# Tuning an antibody against a plasmid stabilization protein

The target is a plasmid stabilization system protein from Gloeobacter kilaueensis: MIIAPEALEDLETIYSGIAADNPAAAVAFVQDLTNQLEKLAVLGITGASREWVSPGLRAFPYRERCFYFRIDDDSFVLLRVLHGKQDVTSQFAE

The starting binder is an antibody Fv: VH: EVQLVESGGGLVQPGGSLRLSCAASGFTSSKAYMHWVRQAPGKGLEWVAVINAKTGEAAYADSVKGRFTISADTSKNTAYLQMNSLRAEDTAVYYCARYKTYSNDNDVYWGQGTLVTVSS VL: DIQMTQSPSSLSASVGDRVTITCRASQDISDEVAWYQQKPGKAPKLLIYSADKLASGVPSRFSGSGSGTDFTLTISSLQPEDFATYYCQQRLFLPFTFGQGTKVEIK

Predicted complex (target, then binder):
């Protein structure tokens, strides 16, 4: 699994937002997100198409978040981890 | 051309064991996810398990977790389903299926199935 | 686990009829539905993937539609070889659950 810089920032923002009040809960939640991502990558779960947003874009909803990724021939590439209600179109413009 | 052939089905008593094989040929992809799907007589389809043949990582349906083990031998291009502690409700035709991992490619290839009968 | 509910459980139709089979998911699965045809004694055959994409070699009289939770398989003009049982499957979340099937009988 390859994590793009923007996706890493998304995960860090999620961690920091929870850790301010509860560091143990922040660790547990981010671990749960990354465990789910590892399952997608390893078990070949391709998610739902978001081709109209960006060519080859895939999406997987999980726990009020949505994982956005591509599957290249060699690897699973995590692009973003957004809140489930965010407008994805503006996040992948251009 | 992709071809999947299941084998190893038969008659077994409750509590017994069987090992199913799924021999694959014609694959050109370096990543192959092998699934087992079963169908009880006169019933619908039930997903059973998946394996990533390269990493050995697997997932199981709750109905078989702890009793069934999926495995793969990449040198023989073969997946296996080891079935232990068999019960009458495990009686089914067992199909192997292969899913591609390409971005917009959801093609699935099926074998012809092998019958497992669990009966006293 | 996601429940997939097909309707009807069975139907009878004449050659040339338009046949519609529906499938409802217990939660939003976007467009990640596949439709299969199964004839007695045979493995399932993929007809439709991603809700509306026709699989290779499948006649154009088969079509799919839907998104979210409600999906439809349509056979525009039923042929004698279309006598079979049809299954939907969601392919977004493990386990990849199937509908219970719809048996299509030719009058």
């Amino acid at each position: 699994m390859i994590i793009a810089p923007e996706a890493l920032e998304d995960l860090e923002t999620i961690y920091s937002g929870i850790a301010a009040d509860n560091p143990a809960a922040a660790v547990a939640f981010v671990q749960d997100l990354t465990n789910q991502l590892e399952k997608l990558a390893v078990l070949g779960i391709t998610g739902a198409s978001r081709e109209w947003v960006s060519p080859g874009l895939r999406a997987f909803p999980y726990r009020e978040r949505c994982f956005y990724f591509r599957i290249d021939d060699d690897s699973f590439v995590l692009l973003r981890v957004l809140h489930g209600k965010q407008d994805v179109t503006s996040q992948f413009a251009e | 051309e992709v071809q999947l052939v299941e084998s190893g089905g038969g008659l077994v008593q409750p509590g017994g064991s069987l090992r199913l094989s799924c021999a694959a040929s014609g694959f050109t992809s370096s990543k192959a996810y092998m699934h087992w799907v079963r169908q009880a007589p006169g019933k619908g389809l039930e997903w059973v398990a998946v394996i990533n043949a390269k990493t050995g990582e697997a997932a199981y349906a709750d109905s078989v977790k702890g009793r069934f083990t999926i495995s793969a031998d990449t040198s023989k291009n073969t997946a296996y389903l080891q079935m232990n502690s068999l019960r009458a409700e495990d009686t089914a035709v067992y199909y192997c299926a292969r899913y591609k991992t390409y971005s917009n490619d959801n093609d699935v290839y099926w074998g012809q199935g092998t019958l497992v009968t669990v009966s006293s | 686990d996601i429940q997939m509910t097909q309707s009807p459980s069975s139907l009878s139709a004449s050659v040339g009829d338009r046949v519609t089979i529906t499938c409802r998911a217990s939660q939003d699965i976007s467009d990640e539905v596949a439709w299969y045809q199964q004839k007695p004694g045979k493995a399932p055959k993929l007809l439709i993937y991603s809700a509306d994409k026709l699989a290779s070699g499948v006649p154009s009289r088969f079509s799919g539609s839907g998104s979210g939770t409600d999906f439809t398989l349509t056979i525009s003009s039923l042929q004698p070889e279309d006598f079979a049982t049809y299954y939907c499957q969601q392919r977004l979340f493990l386990p990849f659950t199937f509908g219970q099937g719809t048996k299509v009988e030719i009058k």

Antibody residues carry a VH or VL prefix and are numbered sequentially along each chain; unprefixed residues belong to the target. Every structure and outcome here reflects how a prediction model sees the interface, and none comes from an experiment.

The site centers on a helix ending in hydrophobic Val42 and Leu43, followed by a loop from Gly44 to Arg50. Nearby strands supply Arg58, Phe60, Pro61 and Ile71, and another loop adds Asp74. Each candidate is compared with the reference, the best design so far.

## 1. VH Y33F, VL S30E and VL E32V

VH Tyr33 rests against Leu43 and Gly44, VL Ser30 hydrogen-bonds to Arg50, and VL Glu32 lies on Gly47 and Ala48 while pairing with Arg58. What comes of removing the ring's hydroxyl and relocating the acid?

The combination is computed to be favorable and becomes the reference. VH Phe33 keeps the ring's contacts, VL Glu30 meets Ala48 and forms a salt bridge with Arg50, and VL Val32 retains only Ala48. The new pairing may offset the lost one, but no mutation can be credited alone.

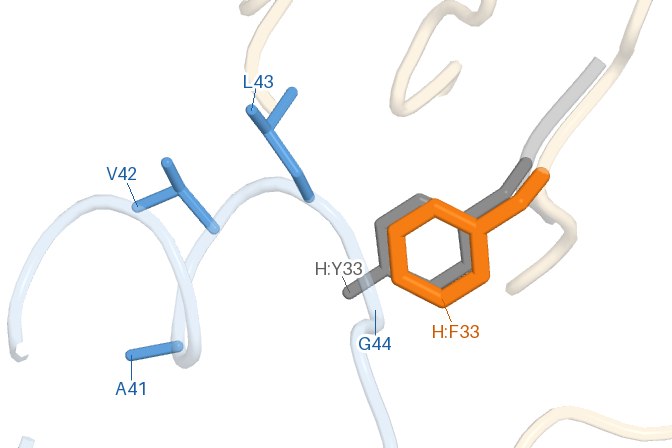
VH Y33F beside Ala41 through Gly44, with the old side chain gray, the new one orange and target residues blue. Each close-up shows one of several predicted models, with close polar atoms joined by dashes; the text counts only contacts that most of the models share.

## 2. VL E30Q

Does VL Glu30, which contacts Ala48 and pairs with Arg50, need its charge?

The swap is computed to be neutral, so the reference stands. Glutamine keeps the Ala48 contact and hydrogen-bonds to Arg50, apparently an adequate substitute for the salt bridge.

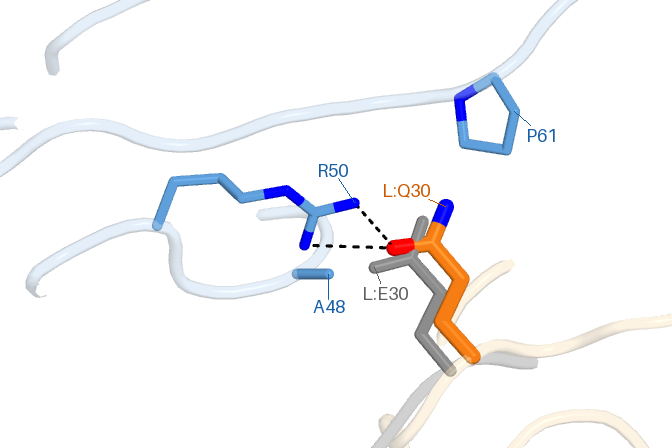
VL E30Q with Ala48, Arg50 and Pro61.

## 3. VH K31G, VH Y102N and VL F93L

VH Lys31 forms a salt bridge with Asp74, VH Tyr102 contacts Gly44, Ile71 and Asp74, and VL Phe93 sits against Phe60 and Pro61. Can smaller residues do these jobs?

This candidate is computed to be strongly unfavorable and is dropped. VH Gly31 hydrogen-bonds to Asp74 through its backbone, VH Asn102 only grazes Ile71, and VL Leu93 keeps just Phe60. VL Leu92 also loses Pro61. Thinner packing across both chains is the likely cost.

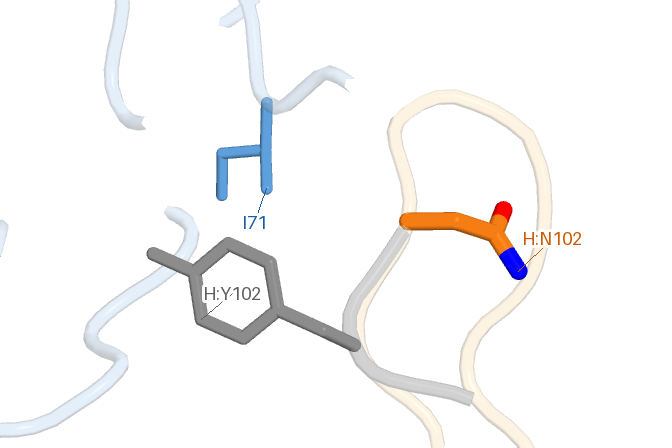
VH Y102N near Ile71, with the old binder laid onto the new pose.

## 4. VH F33H, VH D105A and VL D31L

VH Phe33 covers Leu43 and Gly44, while VH Asp105 brushes Thr46 and VL Asp31 skims Ala48 and Ser49. What if the ring becomes more polar and both acids become nonpolar?

Together, the mutations are computed to be strongly unfavorable, and none is kept. The antibody cannot be placed reliably, leaving no contacts to interpret. Histidine may suit the hydrophobic helix poorly, though either acid could also matter.

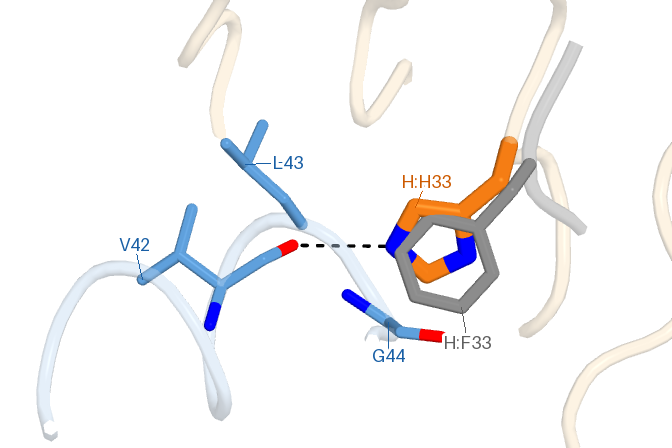
VH F33H with Val42, Leu43 and Gly44.

## 5. VL E30D

VL Glu30 reaches Ala48 and Arg50. How does an acid one methylene shorter fare?

Aspartate is computed to be favorable, and this candidate becomes the reference. Both the Ala48 contact and the Arg50 salt bridge persist, so the contacts do not explain the gain. Possibly the shorter side chain gives up less freedom when it pairs.

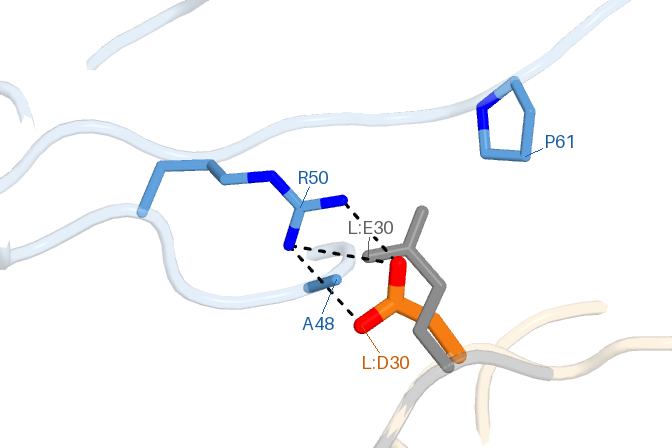
VL E30D with Ala48, Arg50 and Pro61.

## 6. VL F96Y

Does adding a hydroxyl matter at VL Phe96, which only brushes Ile45?

The effect is computed to be neutral, and phenylalanine stays. Tyrosine lightly touches Gly44 and Ile45, probably too glancingly to contribute.

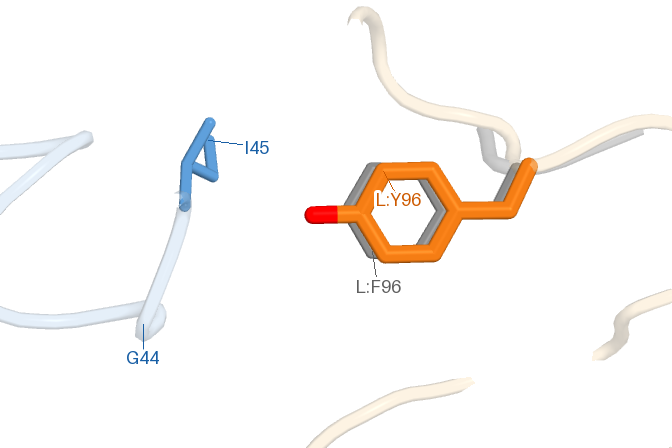
VL F96Y beside Gly44 and Ile45.

## 7. VH Y102R

VH Tyr102 now leans on Ile71 and Asp74. What happens when a flexible, positive side chain replaces it?

Arginine is computed to be neutral and is not adopted. It barely reaches Ile71, but VH Lys31 gains a salt bridge with Asp74, which may compensate for the lost packing.

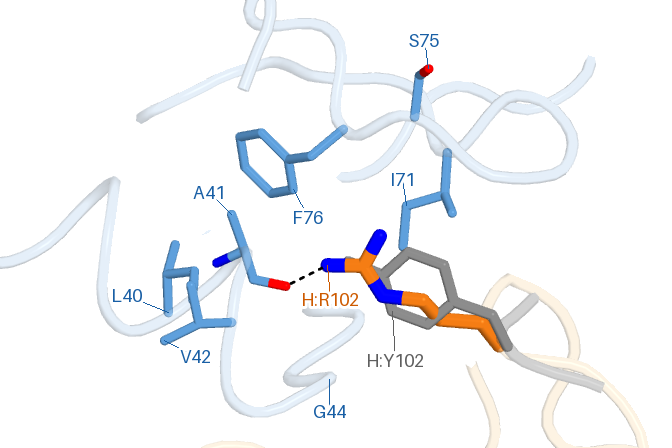
VH Y102R with nearby target residues, including Val42, Gly44, Ile71 and Ser75.

## 8. VL V32W

VL Val32 sits against Ala48. How does the much larger tryptophan compare?

It is computed to be strongly unfavorable, so valine remains. No dependable pose emerges. Around tiny Gly47 and Ala48 the antibody probably approaches the target backbone closely, leaving little room for an indole.

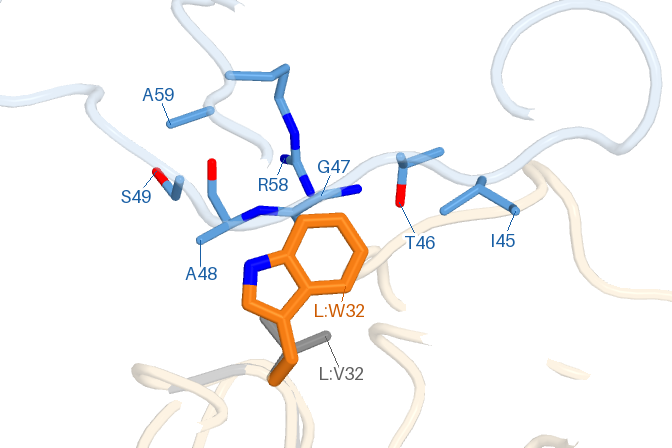
VL V32W laid onto the earlier design's pose, with Ile45 through Ser49, Arg58 and Ala59.

## 9. VH F33S

Can a small polar residue stand in for VH Phe33, which now spans Val42, Leu43 and Gly44?

Serine is computed to be unfavorable and is set aside. Only a faint contact with Leu43 survives, suggesting that this helix end needs a broad hydrophobic partner.

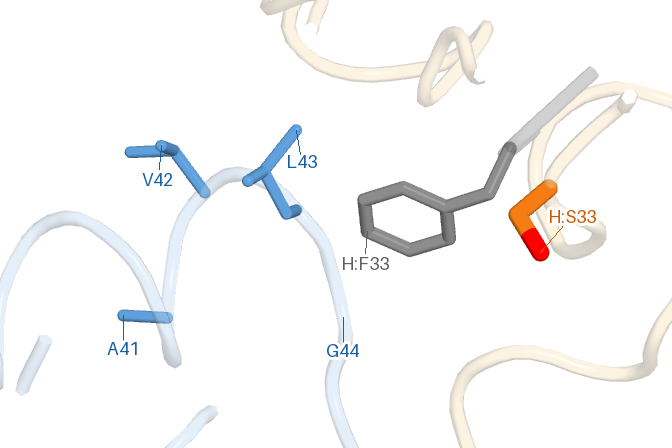
VH F33S beside Ala41 through Gly44.

## 10. VH S29H

VH Ser29 just grazes Asp74. Does a larger side chain change anything?

The mutation is computed to be neutral, leaving the reference unchanged. Histidine makes no consistent target contact, as might be expected at the rim of an interface.

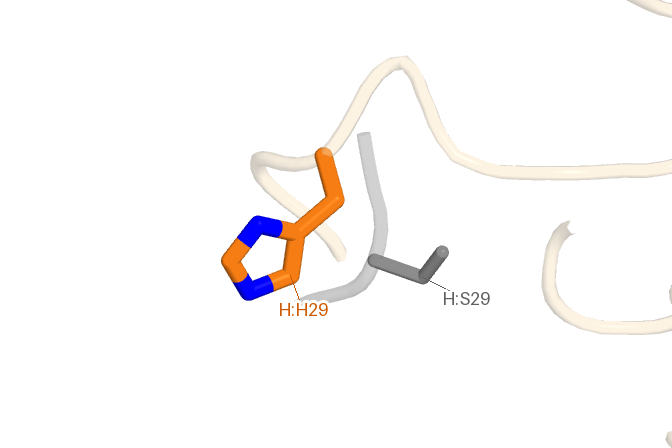
VH S29H, with the old binder laid onto the new pose and no target residue close enough to draw.

## 11. VH Y102R, VH N104S and VL F96Y

VH Tyr102 contacts Ile71 and Asp74, VH Asn104 has no regular target partner, and VL Phe96 skims Ile45. What do two earlier mutations do when joined by a third?

The trio is computed to be neutral and is not carried forward. VH Arg102 forms a salt bridge with Asp73, VH Ser104 stays unengaged, and VL Tyr96 brushes Gly44 and Ile45. Trading ring packing for a charge pair seems to come out even.

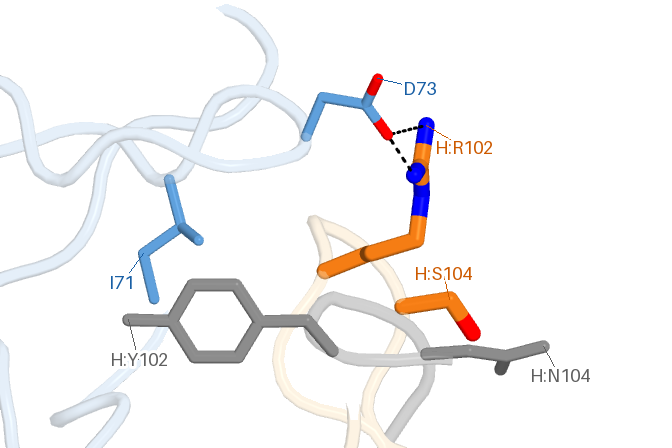
VH Y102R and VH N104S with Ile71 and Asp73, the old binder laid onto the new pose.

## 12. VH D105E, VL V32M and VL L92P

In this reference VH Asp105 pairs with Arg58, VL Val32 meets Ala48, and VL Leu92 nestles against Gly47, Phe60 and Pro61. What follows from two longer side chains and a proline?

The set is computed to be strongly unfavorable and is discarded. VH Glu105 only grazes Thr46 and Arg58, VL Pro92 keeps just Phe60, and VL Leu94 loses Ile45. VL Met32 adds Gly47 and VH Lys31 gains a salt bridge with Asp74, evidently not enough to compensate. Proline may distort CDR-L3, but its effect cannot be separated from the others.

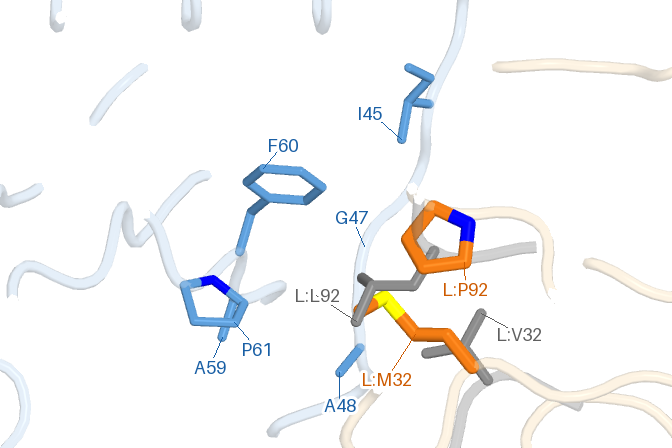
VL L92P and VL V32M with Ile45, Gly47, Ala48 and Ala59 through Pro61.

## 13. VL F93A

VL Phe93 rests on the target's Phe60. What happens without the antibody's ring?

Trimming it is computed to be strongly unfavorable, and the reference holds. Alanine makes no lasting target contact. Since this mutation comes alone, it points to packing against Phe60 as a major support, and suggests that VL F93L may have contributed to candidate 3's decline.

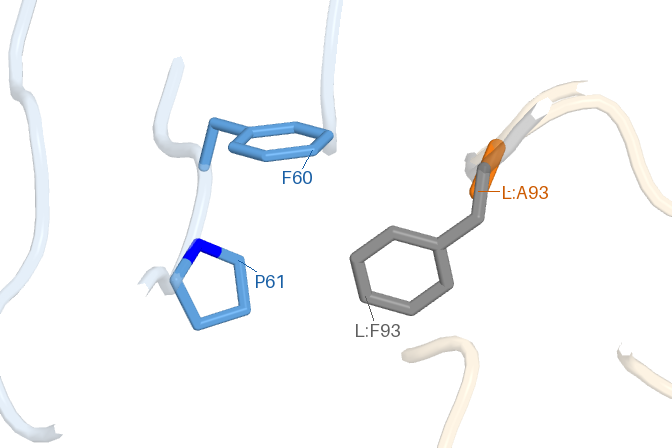
VL F93A with Phe60 and Pro61.

## 14. VH S29N

Would an amide make more of VH Ser29's faint contact with Asp74?

Asparagine is computed to be neutral, so serine is retained. Like histidine, it finds no steady partner. Elsewhere, VH Asp105 loses its salt bridge with Arg58, hinting that this pairing is dispensable.

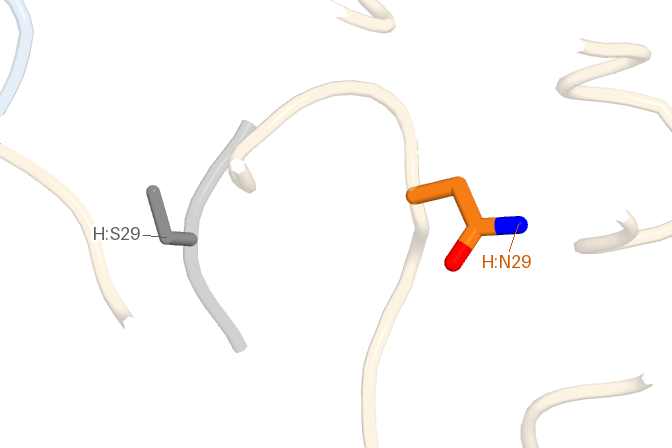
VH S29N, with the old binder laid onto the new pose and no target residue within drawing range.

## 15. VH N52Y

VH Asn52 sits against Val42 and hydrogen-bonds to its backbone. Can tyrosine take over?

The replacement is computed to be strongly unfavorable and is rejected. Tyrosine loses the hydrogen bond and merely skims Val42 and Asp74. Its long, rigid side chain probably cannot put a polar group where the compact amide does.

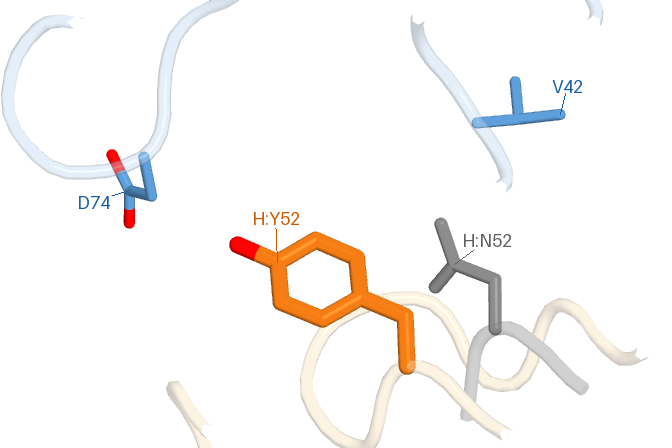
VH N52Y with Val42 and Asp74.

## The final design and what the target wants

The best design is candidate 5, carrying VH Y33F, VL S30D and VL E32V relative to the start. Against that start it is computed to be strongly favorable, although its predicted interface is only moderately confident.

Its sequence is: VH: EVQLVESGGGLVQPGGSLRLSCAASGFTSSKAFMHWVRQAPGKGLEWVAVINAKTGEAAYADSVKGRFTISADTSKNTAYLQMNSLRAEDTAVYYCARYKTYSNDNDVYWGQGTLVTVSS VL: DIQMTQSPSSLSASVGDRVTITCRASQDIDDVVAWYQQKPGKAPKLLIYSADKLASGVPSRFSGSGSGTDFTLTISSLQPEDFATYYCQQRLFLPFTFGQGTKVEIK

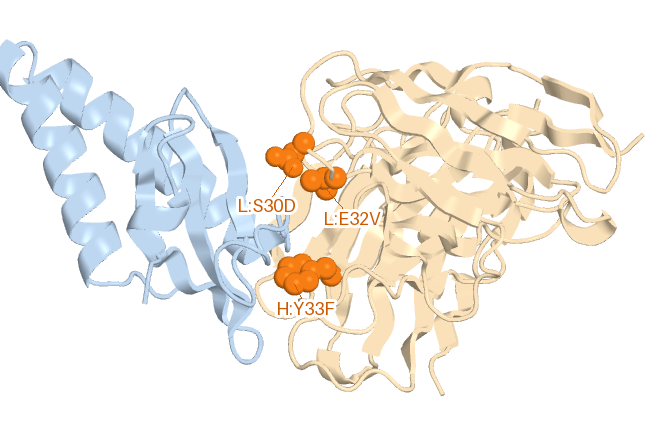
The final complex, with the target pale blue, the binder pale orange and the side chains that differ from the start as orange spheres.

The predictions favor hydrophobic cover on two patches. VL Phe93 meets Phe60, flanked by VL Leu92 on Gly47, Phe60 and Pro61 and VL Leu94 on Leu43 and Ile45. VH Phe33 covers Val42 through Gly44, beside a compact VH Asn52 that hydrogen-bonds to the target backbone. VH Glu57 and VH Ala59 also contact this helix but are untested.

Along the target's loop, they favor modest side chains: valine at VL 32 against Ala48, and aspartate at VL 30 facing Arg50, where length may matter more than charge. VH 29, VH 102 and VL 96 tolerate some substitutions without gain.

They argue against stripping the rings from VL 93 or VH 33 and against putting bulky aromatics at VL 32 or VH 52. Proline at VL 92 and histidine at VH 33 are also suspect, though each appears only alongside other mutations.